The target was an inorganic diphosphatase from Thermoprotei.

Target sequence: MYLIPRKLKDLGAGTRVPNYIFVIIEVSAGSDVEYIYDEDLDLIVVNKVLRPPLRYSFNRGFIPGTRDVNGELLRSIVLSEHSFEPGSLVESKPLGVLNIQTKDLSIEEVVSVPHERIDPVYGRYKDINDLSKDLIHKITDFINRYYGEQRSVGDEIMINWRTSEYAKEKILESVKRASLERRS

Starting antibody Fv, with heavy (HC) and light (LC) chains each numbered sequentially: VH: EVKLVESGGGLVQPGGSRKLSCAASGFLFSYFRMAWVRQAPGKGPEWVAFIRAYYSRTYYADTVTGRFTISRENAKNTLYLEMSSLRSEDTAMYYCARIASKPSISNALDYWGQGTSVTVSS VL: DVVMTQTPLSLPVSLGDQASISCRSSQSLLDDFGNENLHWYLQKPGQSPKLLIYKVSNRASGVPDRFSGSGSGTDFTLKISRVEAEDLGVYFCSQTVHKPYTFGGGTKLEIK

Here is the predicted structure of the unmutated complex.
């Protein structure tokens, strides 16, 4: 393979940002192992094993070429009929943002679906408002269990959903932030 | 209740080494960026180092680069500062501090520990 | 590095007085996203610093409304409308716009 050596984080967010984005998968749907991309090693590494019976109910990855307000790579849930292997690049369409809050923490993750060519069923969705109540409950139930498992103190969790327009703005800001960080 | 408790300070000879620890409780430690900030007697605070929530980039003040290492053990809710080749100008109170996570607070240090004193003297 | 200059260095007051503390930065603190990340901390005698004001004018949780912050660009002010004994200590301004992040040298608020 004759690729110029590049870290995964530097592959860019896609060719049609923000309507389509690249997501590099960290965790496959159905996994009881949480993987995370380590930027210094340029590897997807084991972060922890989830306590039984909890398993990821969706794929999760990061959007290369981005930085959020905390200086971390922007993360995305990828909703699909398929389970994608860690390290896979999936061209995806942002549907919205999942905002998870406690009194002192705010975590935002993009919620996306694969491009229509990859997943014709999920790829027809255009906005978080197109998702069924059952799918929303499935995601919410995982989030509540996931943070309940990690909870140590002050554990009221609020979950808010933002539209695709909010997601696209967040993606564009995160690409700009990453560009400014690279020049500094 | 957010709590940050530093330990490991004391008297050290020039050229010596020290490892500071900060035990964190009352918040989801693994999701917060953390900092070490020092304050020499009679002076304003100085950022020494900070570390992002995941095993990613660290930042060091120029005055400590190559001599100090910030690290964290998320499973133990503990932040560390390994200091080597200590100099008299490193004499200070060393604070563990939490970097605010909500965008509305914009990277302020919203909680500080009580500090641990490091004195470098022959 | 961005230099944060505070004036005065010492501010003697009587209880009940109004107090005003100035902070000037060597560079604009307006970032590329429209935020001004200028913060104020209070360090009471024998204690560690505590966050008082963030982003120029926002009071941290539990901070009384007699504290107010204002300013923009390079010039910022902290005001205390009626000084109480618990307000005594050293006030630091700080910026988190330009790396390395920096603090001012402090202003000591003390009794006349």

All structures and effects on binding were computational predictions, not measurements.

The variant combining HC Y55F and LC F33R was expected to be a much weaker binder than the starting design. In CDR-H2, HC Phe55 kept the tyrosine's contact with target Asp38 and added Ile36 and Val45. In CDR-L1, LC Phe33 had rested against Glu173, Lys176, Arg177 and Leu180 on a target helix, whereas arginine lay against target Val69. Losing that helix contact, perhaps partly through charge repulsion, was the likelier cause.

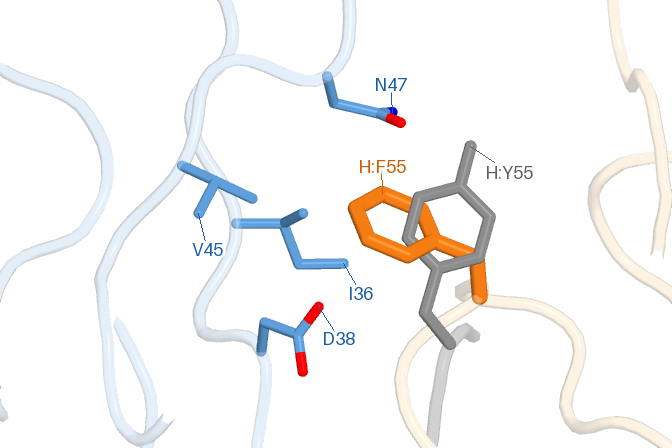
HC Y55F near target Ile36, Asp38, Val45 and Asn47, with the old side chain in gray, the new one in orange and target residues in blue. Here and below, any dashes link polar atoms that lie close in one sampled model; the text goes by what most predictions agree on, which may be fewer bonds.

Together, HC F32Y and HC S101A were predicted to be damaging. HC Tyr32 in CDR-H1 stayed against the target loop residues Asp104 and Leu105 and added a hydrogen bond to the Asp104 backbone. In CDR-H3, HC Ala101 only grazed target Leu105, against which serine had packed. The new bond may not have made up for a looser fit.

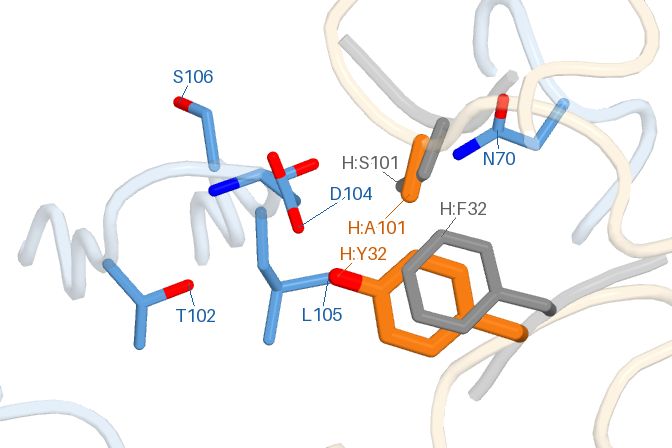
HC S101A and HC F32Y beside target Asn70, Asp104, Leu105 and Ser106.

A weaker binder was also expected from HC Y54W with LC D32N. The bulkier HC Trp54 in CDR-H2 retained target Ile36 but exchanged Glu72 for Asn47, and HC Ser101 slipped off target Leu105. LC Asn32 met target Leu180 just as aspartate had, so the heavy-chain shifts offered the more visible explanation.

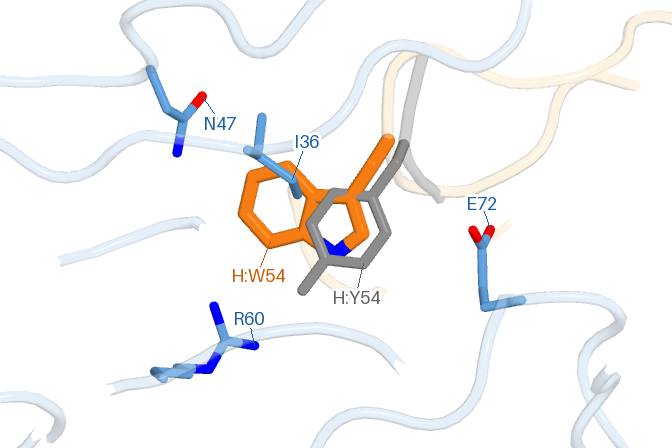
HC Y54W among target Ile36, Asn47, Arg60 and Glu72.

The CDR-H3 pair HC S101H and HC K102N was predicted to be tolerated, with no clear gain. HC His101 extended the contact from target Leu105 to Ser106 and Ile107 and hydrogen-bonded to the Ser106 backbone. The shorter HC Asn102 gave up the lysine's backbone bonds to target Thr102 and Lys103 and merely brushed Asp104. The effects may have cancelled, and the parent sequence was retained.

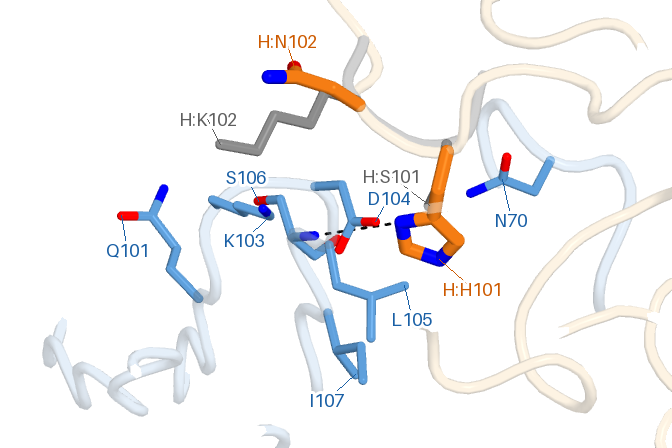
HC S101H and HC K102N along target residues Gln101 and Lys103 to Ile107.

HC G26I combined with LC F33E was predicted to be damaging. HC Ile26 in CDR-H1 barely reached target Ser152, where glycine had made no stable contact. LC Glu33 only skimmed target Val69 and Arg177, and LC Asp32 lost target Leu180. Although HC Tyr31 gained target Tyr146 and HC Asn74 bonded to target Asn47, losing the aromatic contact with the helix probably mattered more.

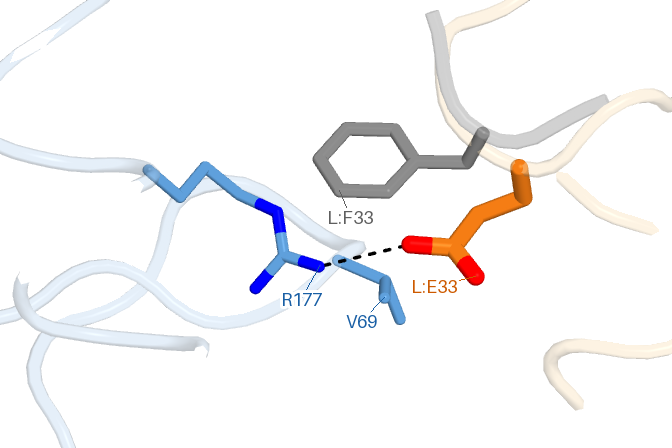
LC F33E near target Val69 and Arg177, with the old binder superimposed on the new pose.

The variant carrying HC Y55I and LC D32Y was expected to be a stronger binder and became the parent sequence. HC Ile55 gave up target Asp38 and only brushed Asp40. LC Tyr32 lay against target Lys176 as well as Leu180, the aspartate's sole partner. A second aromatic ring covering the helix's aliphatic surface plausibly helped, although neither change was tested alone.

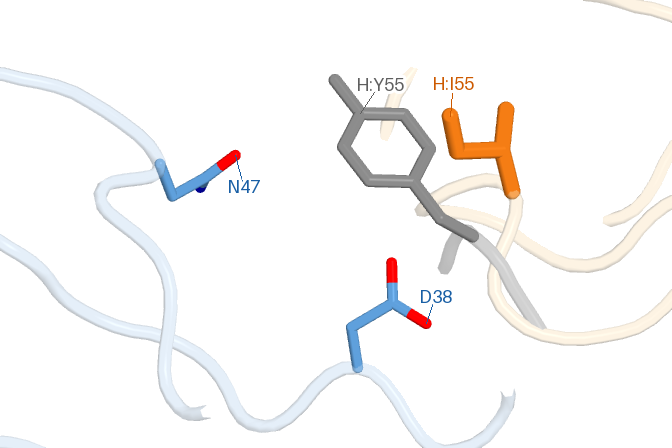
HC Y55I near target Asp38 and Asn47.

Introducing HC F32H and LC F33D was predicted to be severely damaging. HC His32 kept target Leu105 but lost Asp104, and HC Ser101 came away from Leu105. LC Asp33 formed a salt bridge with target Arg177 in place of the ring's packing across Glu173, Lys176 and Arg177. An exposed ion pair appeared to be poor compensation for giving up both phenylalanines.

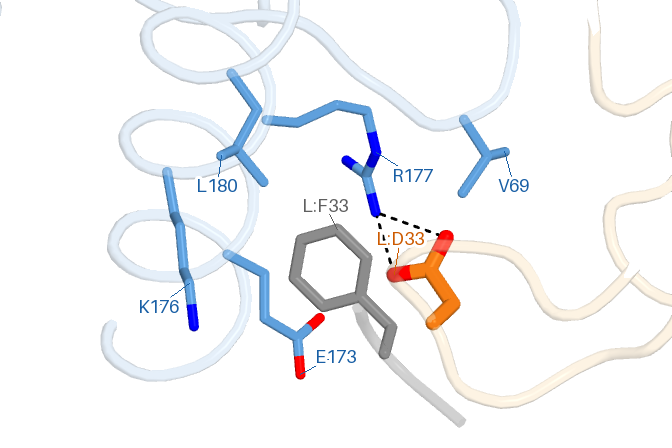
LC F33D with target Val69, Glu173, Lys176, Arg177 and Leu180.

HC S30E with HC R52A was predicted to be advantageous, and both were carried forward. In CDR-H1, HC Ser30 had hardly touched target Gln150, whereas glutamate formed a salt bridge with Lys48 on a target strand, despite the nearby Glu34. In CDR-H2, HC Ala52 relinquished most of the arginine's contact with target Gly71 and Glu72, but HC Arg57 now bonded to the Gly71 backbone. HC Tyr31 also gained a hydrogen bond to target Lys48. The new charge pair, the rearrangement or both could have contributed.

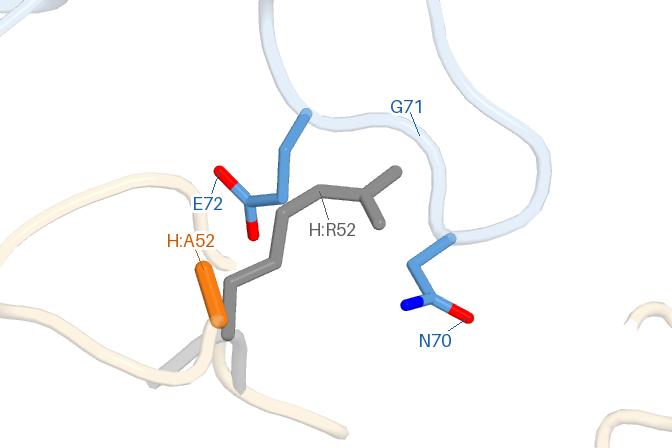
HC R52A beside target Asn70, Gly71 and Glu72.

A far weaker binder was expected when HC Y59L was paired with LC Y32R. HC Tyr59 in CDR-H2 had only skirted target Gly71 and Glu181, and leucine made no lasting contact. LC Arg32 kept target Leu180 but lost Lys176, while LC Phe33 lost target Glu173 and Lys176. A positive charge near the helix's basic residues may have unsettled both light-chain contacts.

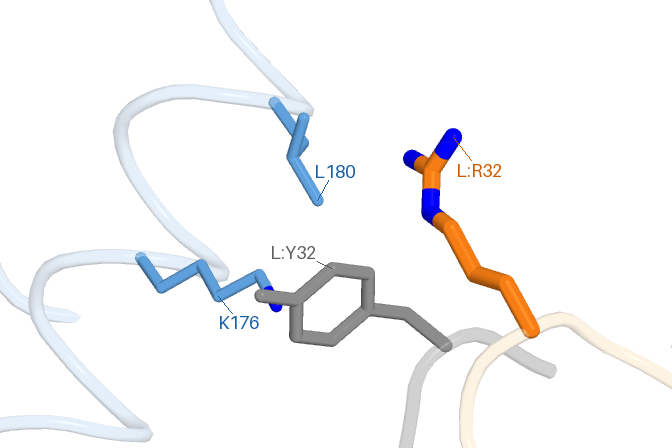
LC Y32R facing target Lys176 and Leu180.

HC S101G and HC A108P, both in CDR-H3, were predicted to be tolerated but not advantageous, and were not adopted. In the parent sequence, HC Ser101 lay against target Leu105 and bonded to the Ser106 backbone. Glycine lost the packing but bonded to Ser106 through its own backbone, suggesting that the side chain was dispensable. HC position 108 had no steady target contact with either residue.

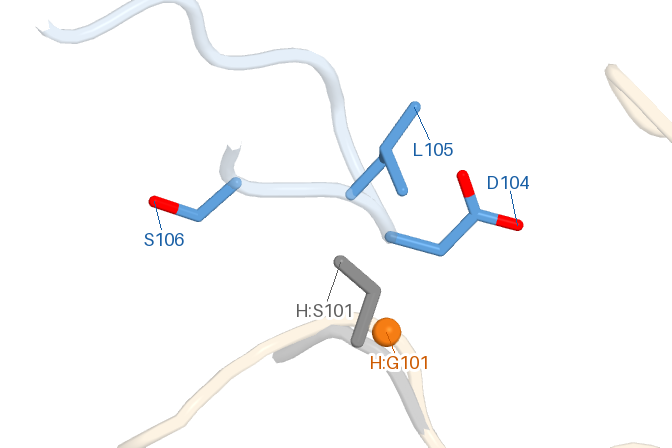
HC S101G beside target Asp104, Leu105 and Ser106.

For HC F32W together with HC K102R, the predicted damage was large. HC Trp32 still met target Asp104 and Leu105. HC Arg102 kept much of the lysine's contact with that loop but lost target Gln101. Nearby, HC Arg98 no longer packed against target Asp104, and the hydrogen bonds from HC Ser101 to target Ser106 and HC Tyr31 to target Lys48 disappeared. The larger side chains may have crowded the loop, even though HC Leu28 and HC Tyr31 gained other contacts.

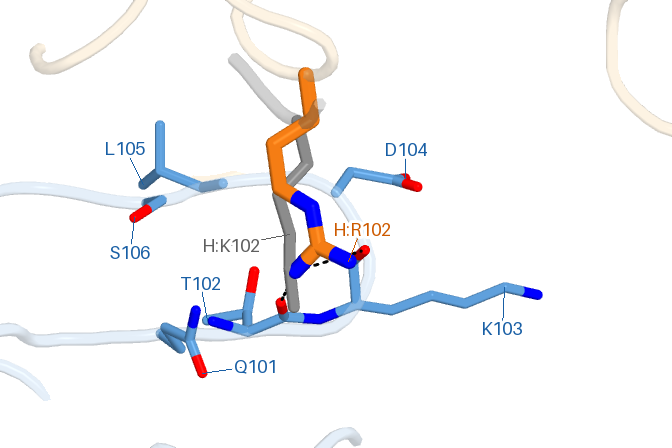
HC K102R along target residues Gln101 to Ser106.

The variant with HC L28Q and HC S101D was expected to bind much more weakly. HC Leu28 in CDR-H1 had rested on target Gln150, but glutamine made only glancing contacts there. HC Asp101 preserved the serine's interactions and added a hydrogen bond to target Asn70, while HC Tyr31 lost target Lys48 and Ile107. Loosening of CDR-H1, or a new negative charge near target Asp104, may have been responsible.

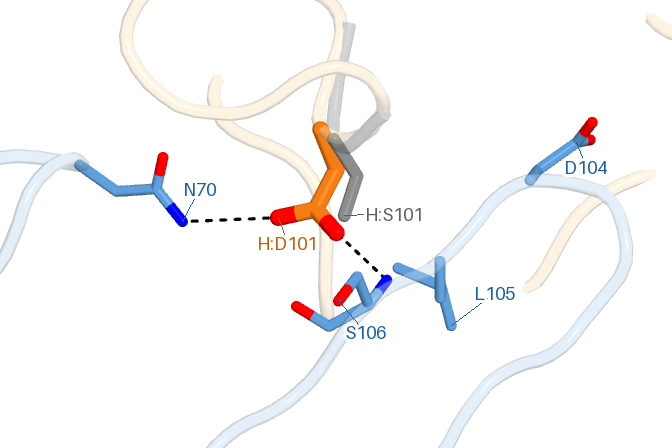
HC S101D with target Asn70, Asp104, Leu105 and Ser106.

No appreciable change in binding was predicted for HC I55L with HC N107H, and the parent sequence stood. HC Ile55 by now lay against target Ile36, and leucine did the same, as befitted a similar aliphatic side chain. HC His107 in CDR-H3 just reached target Val69, where asparagine had made no stable contact.

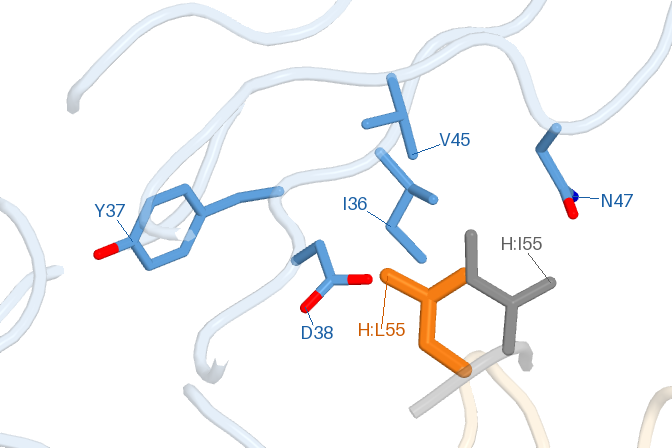
HC I55L near target Ile36, Tyr37, Asp38, Val45 and Asn47.

HC L28P and HC S56G were likewise predicted to be tolerated, without a gain, and were not kept. HC Pro28 preserved the leucine's contact with target Gln150, suggesting that a compact nonpolar residue sufficed. HC Gly56 in CDR-H2 removed only faint contacts with target Glu39 and Asp40. HC Tyr31 traded packing on target Ile107 for Tyr146 and Gln150.

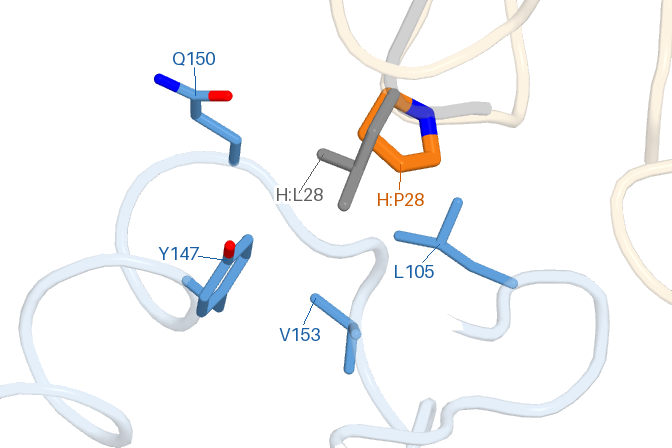
HC L28P with target Leu105, Tyr147, Gln150 and Val153.

Combining HC Y31I with LC F33Q was predicted to be highly damaging. HC Tyr31 had sat against target Leu105, Ile107 and Tyr147 and hydrogen-bonded to Lys48 and Tyr146, while LC Phe33 had covered target Glu173, Lys176 and Arg177. The variant could not be placed reliably on the target, so its contacts were unknown. Removing an aromatic anchor from each chain was a plausible cause.

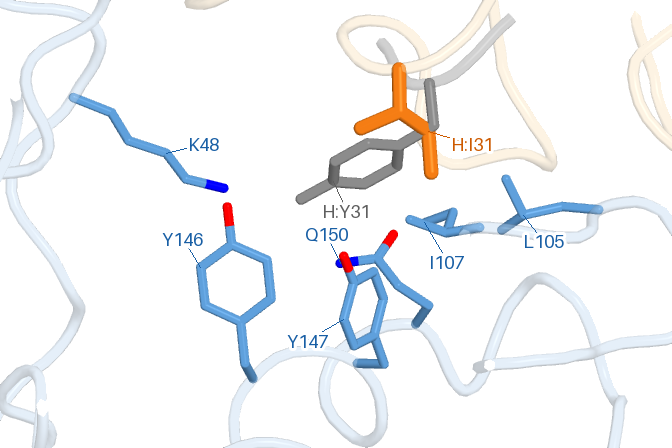
HC Y31I with target Lys48, Leu105, Ile107, Tyr146, Tyr147 and Gln150.

HC Y31F with HC Y54R was expected to give a stronger binder, and both changes were retained. HC Phe31 lost the hydroxyl's bonds but packed against target Leu105, Ile107, Tyr146 and Tyr147. HC Arg54 kept the tyrosine's contact with target Ile36, formed a salt bridge with Glu34 and hydrogen-bonded to Tyr146, despite lying near Arg60. HC Ser56 also gained a bond to target Glu72. The pair appeared to divide the work, with the ring covering the hydrophobic patch and arginine satisfying its polar rim.

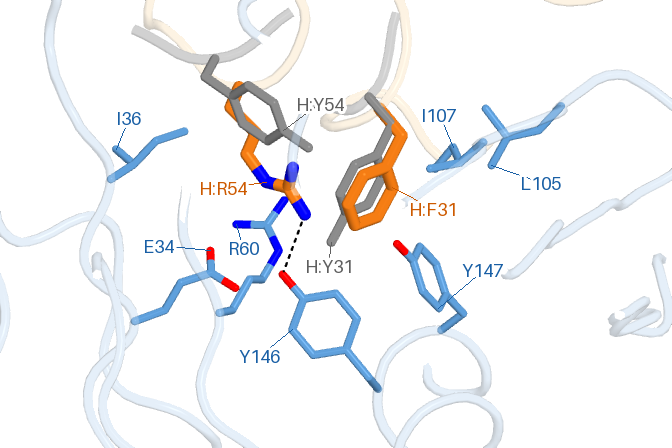
HC Y31F and HC Y54R among target Glu34, Ile36, Arg60, Leu105, Ile107, Tyr146 and Tyr147.

This variant was the best overall and, with a confidently modelled interface, was expected to be a much stronger binder than the starting design. It carried HC S30E, Y31F, R52A, Y54R and Y55I, and LC D32Y.

Final sequence: VH: EVKLVESGGGLVQPGGSRKLSCAASGFLFEFFRMAWVRQAPGKGPEWVAFIAARISRTYYADTVTGRFTISRENAKNTLYLEMSSLRSEDTAMYYCARIASKPSISNALDYWGQGTSVTVSS VL: DVVMTQTPLSLPVSLGDQASISCRSSQSLLDYFGNENLHWYLQKPGQSPKLLIYKVSNRASGVPDRFSGSGSGTDFTLKISRVEAEDLGVYFCSQTVHKPYTFGGGTKLEIK

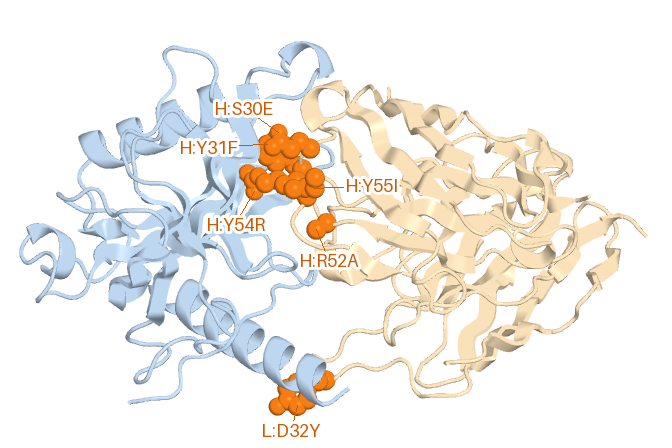
The final complex, with the target in pale blue, the binder in pale orange and side chains that differ from the start as orange spheres.

Overall, the predictions favored aromatic side chains on separate target surfaces: HC Phe31 on the patch formed by Leu105, Ile107, Tyr146 and Tyr147, HC Phe32 on Asp104 and Leu105, and LC Tyr32 and LC Phe33 on the helix spanning Glu173 to Leu180. Around these, they favored complementary charges, with HC Glu30 opposite target Lys48, HC Arg54 opposite target Glu34, HC Arg98 opposite target Asp104 and HC Arg57 opposite target Glu181. A small residue suited HC 52, aliphatic ones suited HC 55, leucine or proline suited HC 28, and serine, glycine or histidine at HC 101 could bond to the target Ser106 backbone.

The predictions disfavored every variant that replaced HC Phe32, even with another aromatic residue, or that put a charged or polar residue at LC 33. Variants with arginine or asparagine at LC 32, tryptophan at HC 54, or isoleucine at HC 31 also fared poorly. Because all changes were made in pairs, these preferences remained inferences, but added hydrogen bonds or salt bridges did not appear to make up for lost aromatic packing.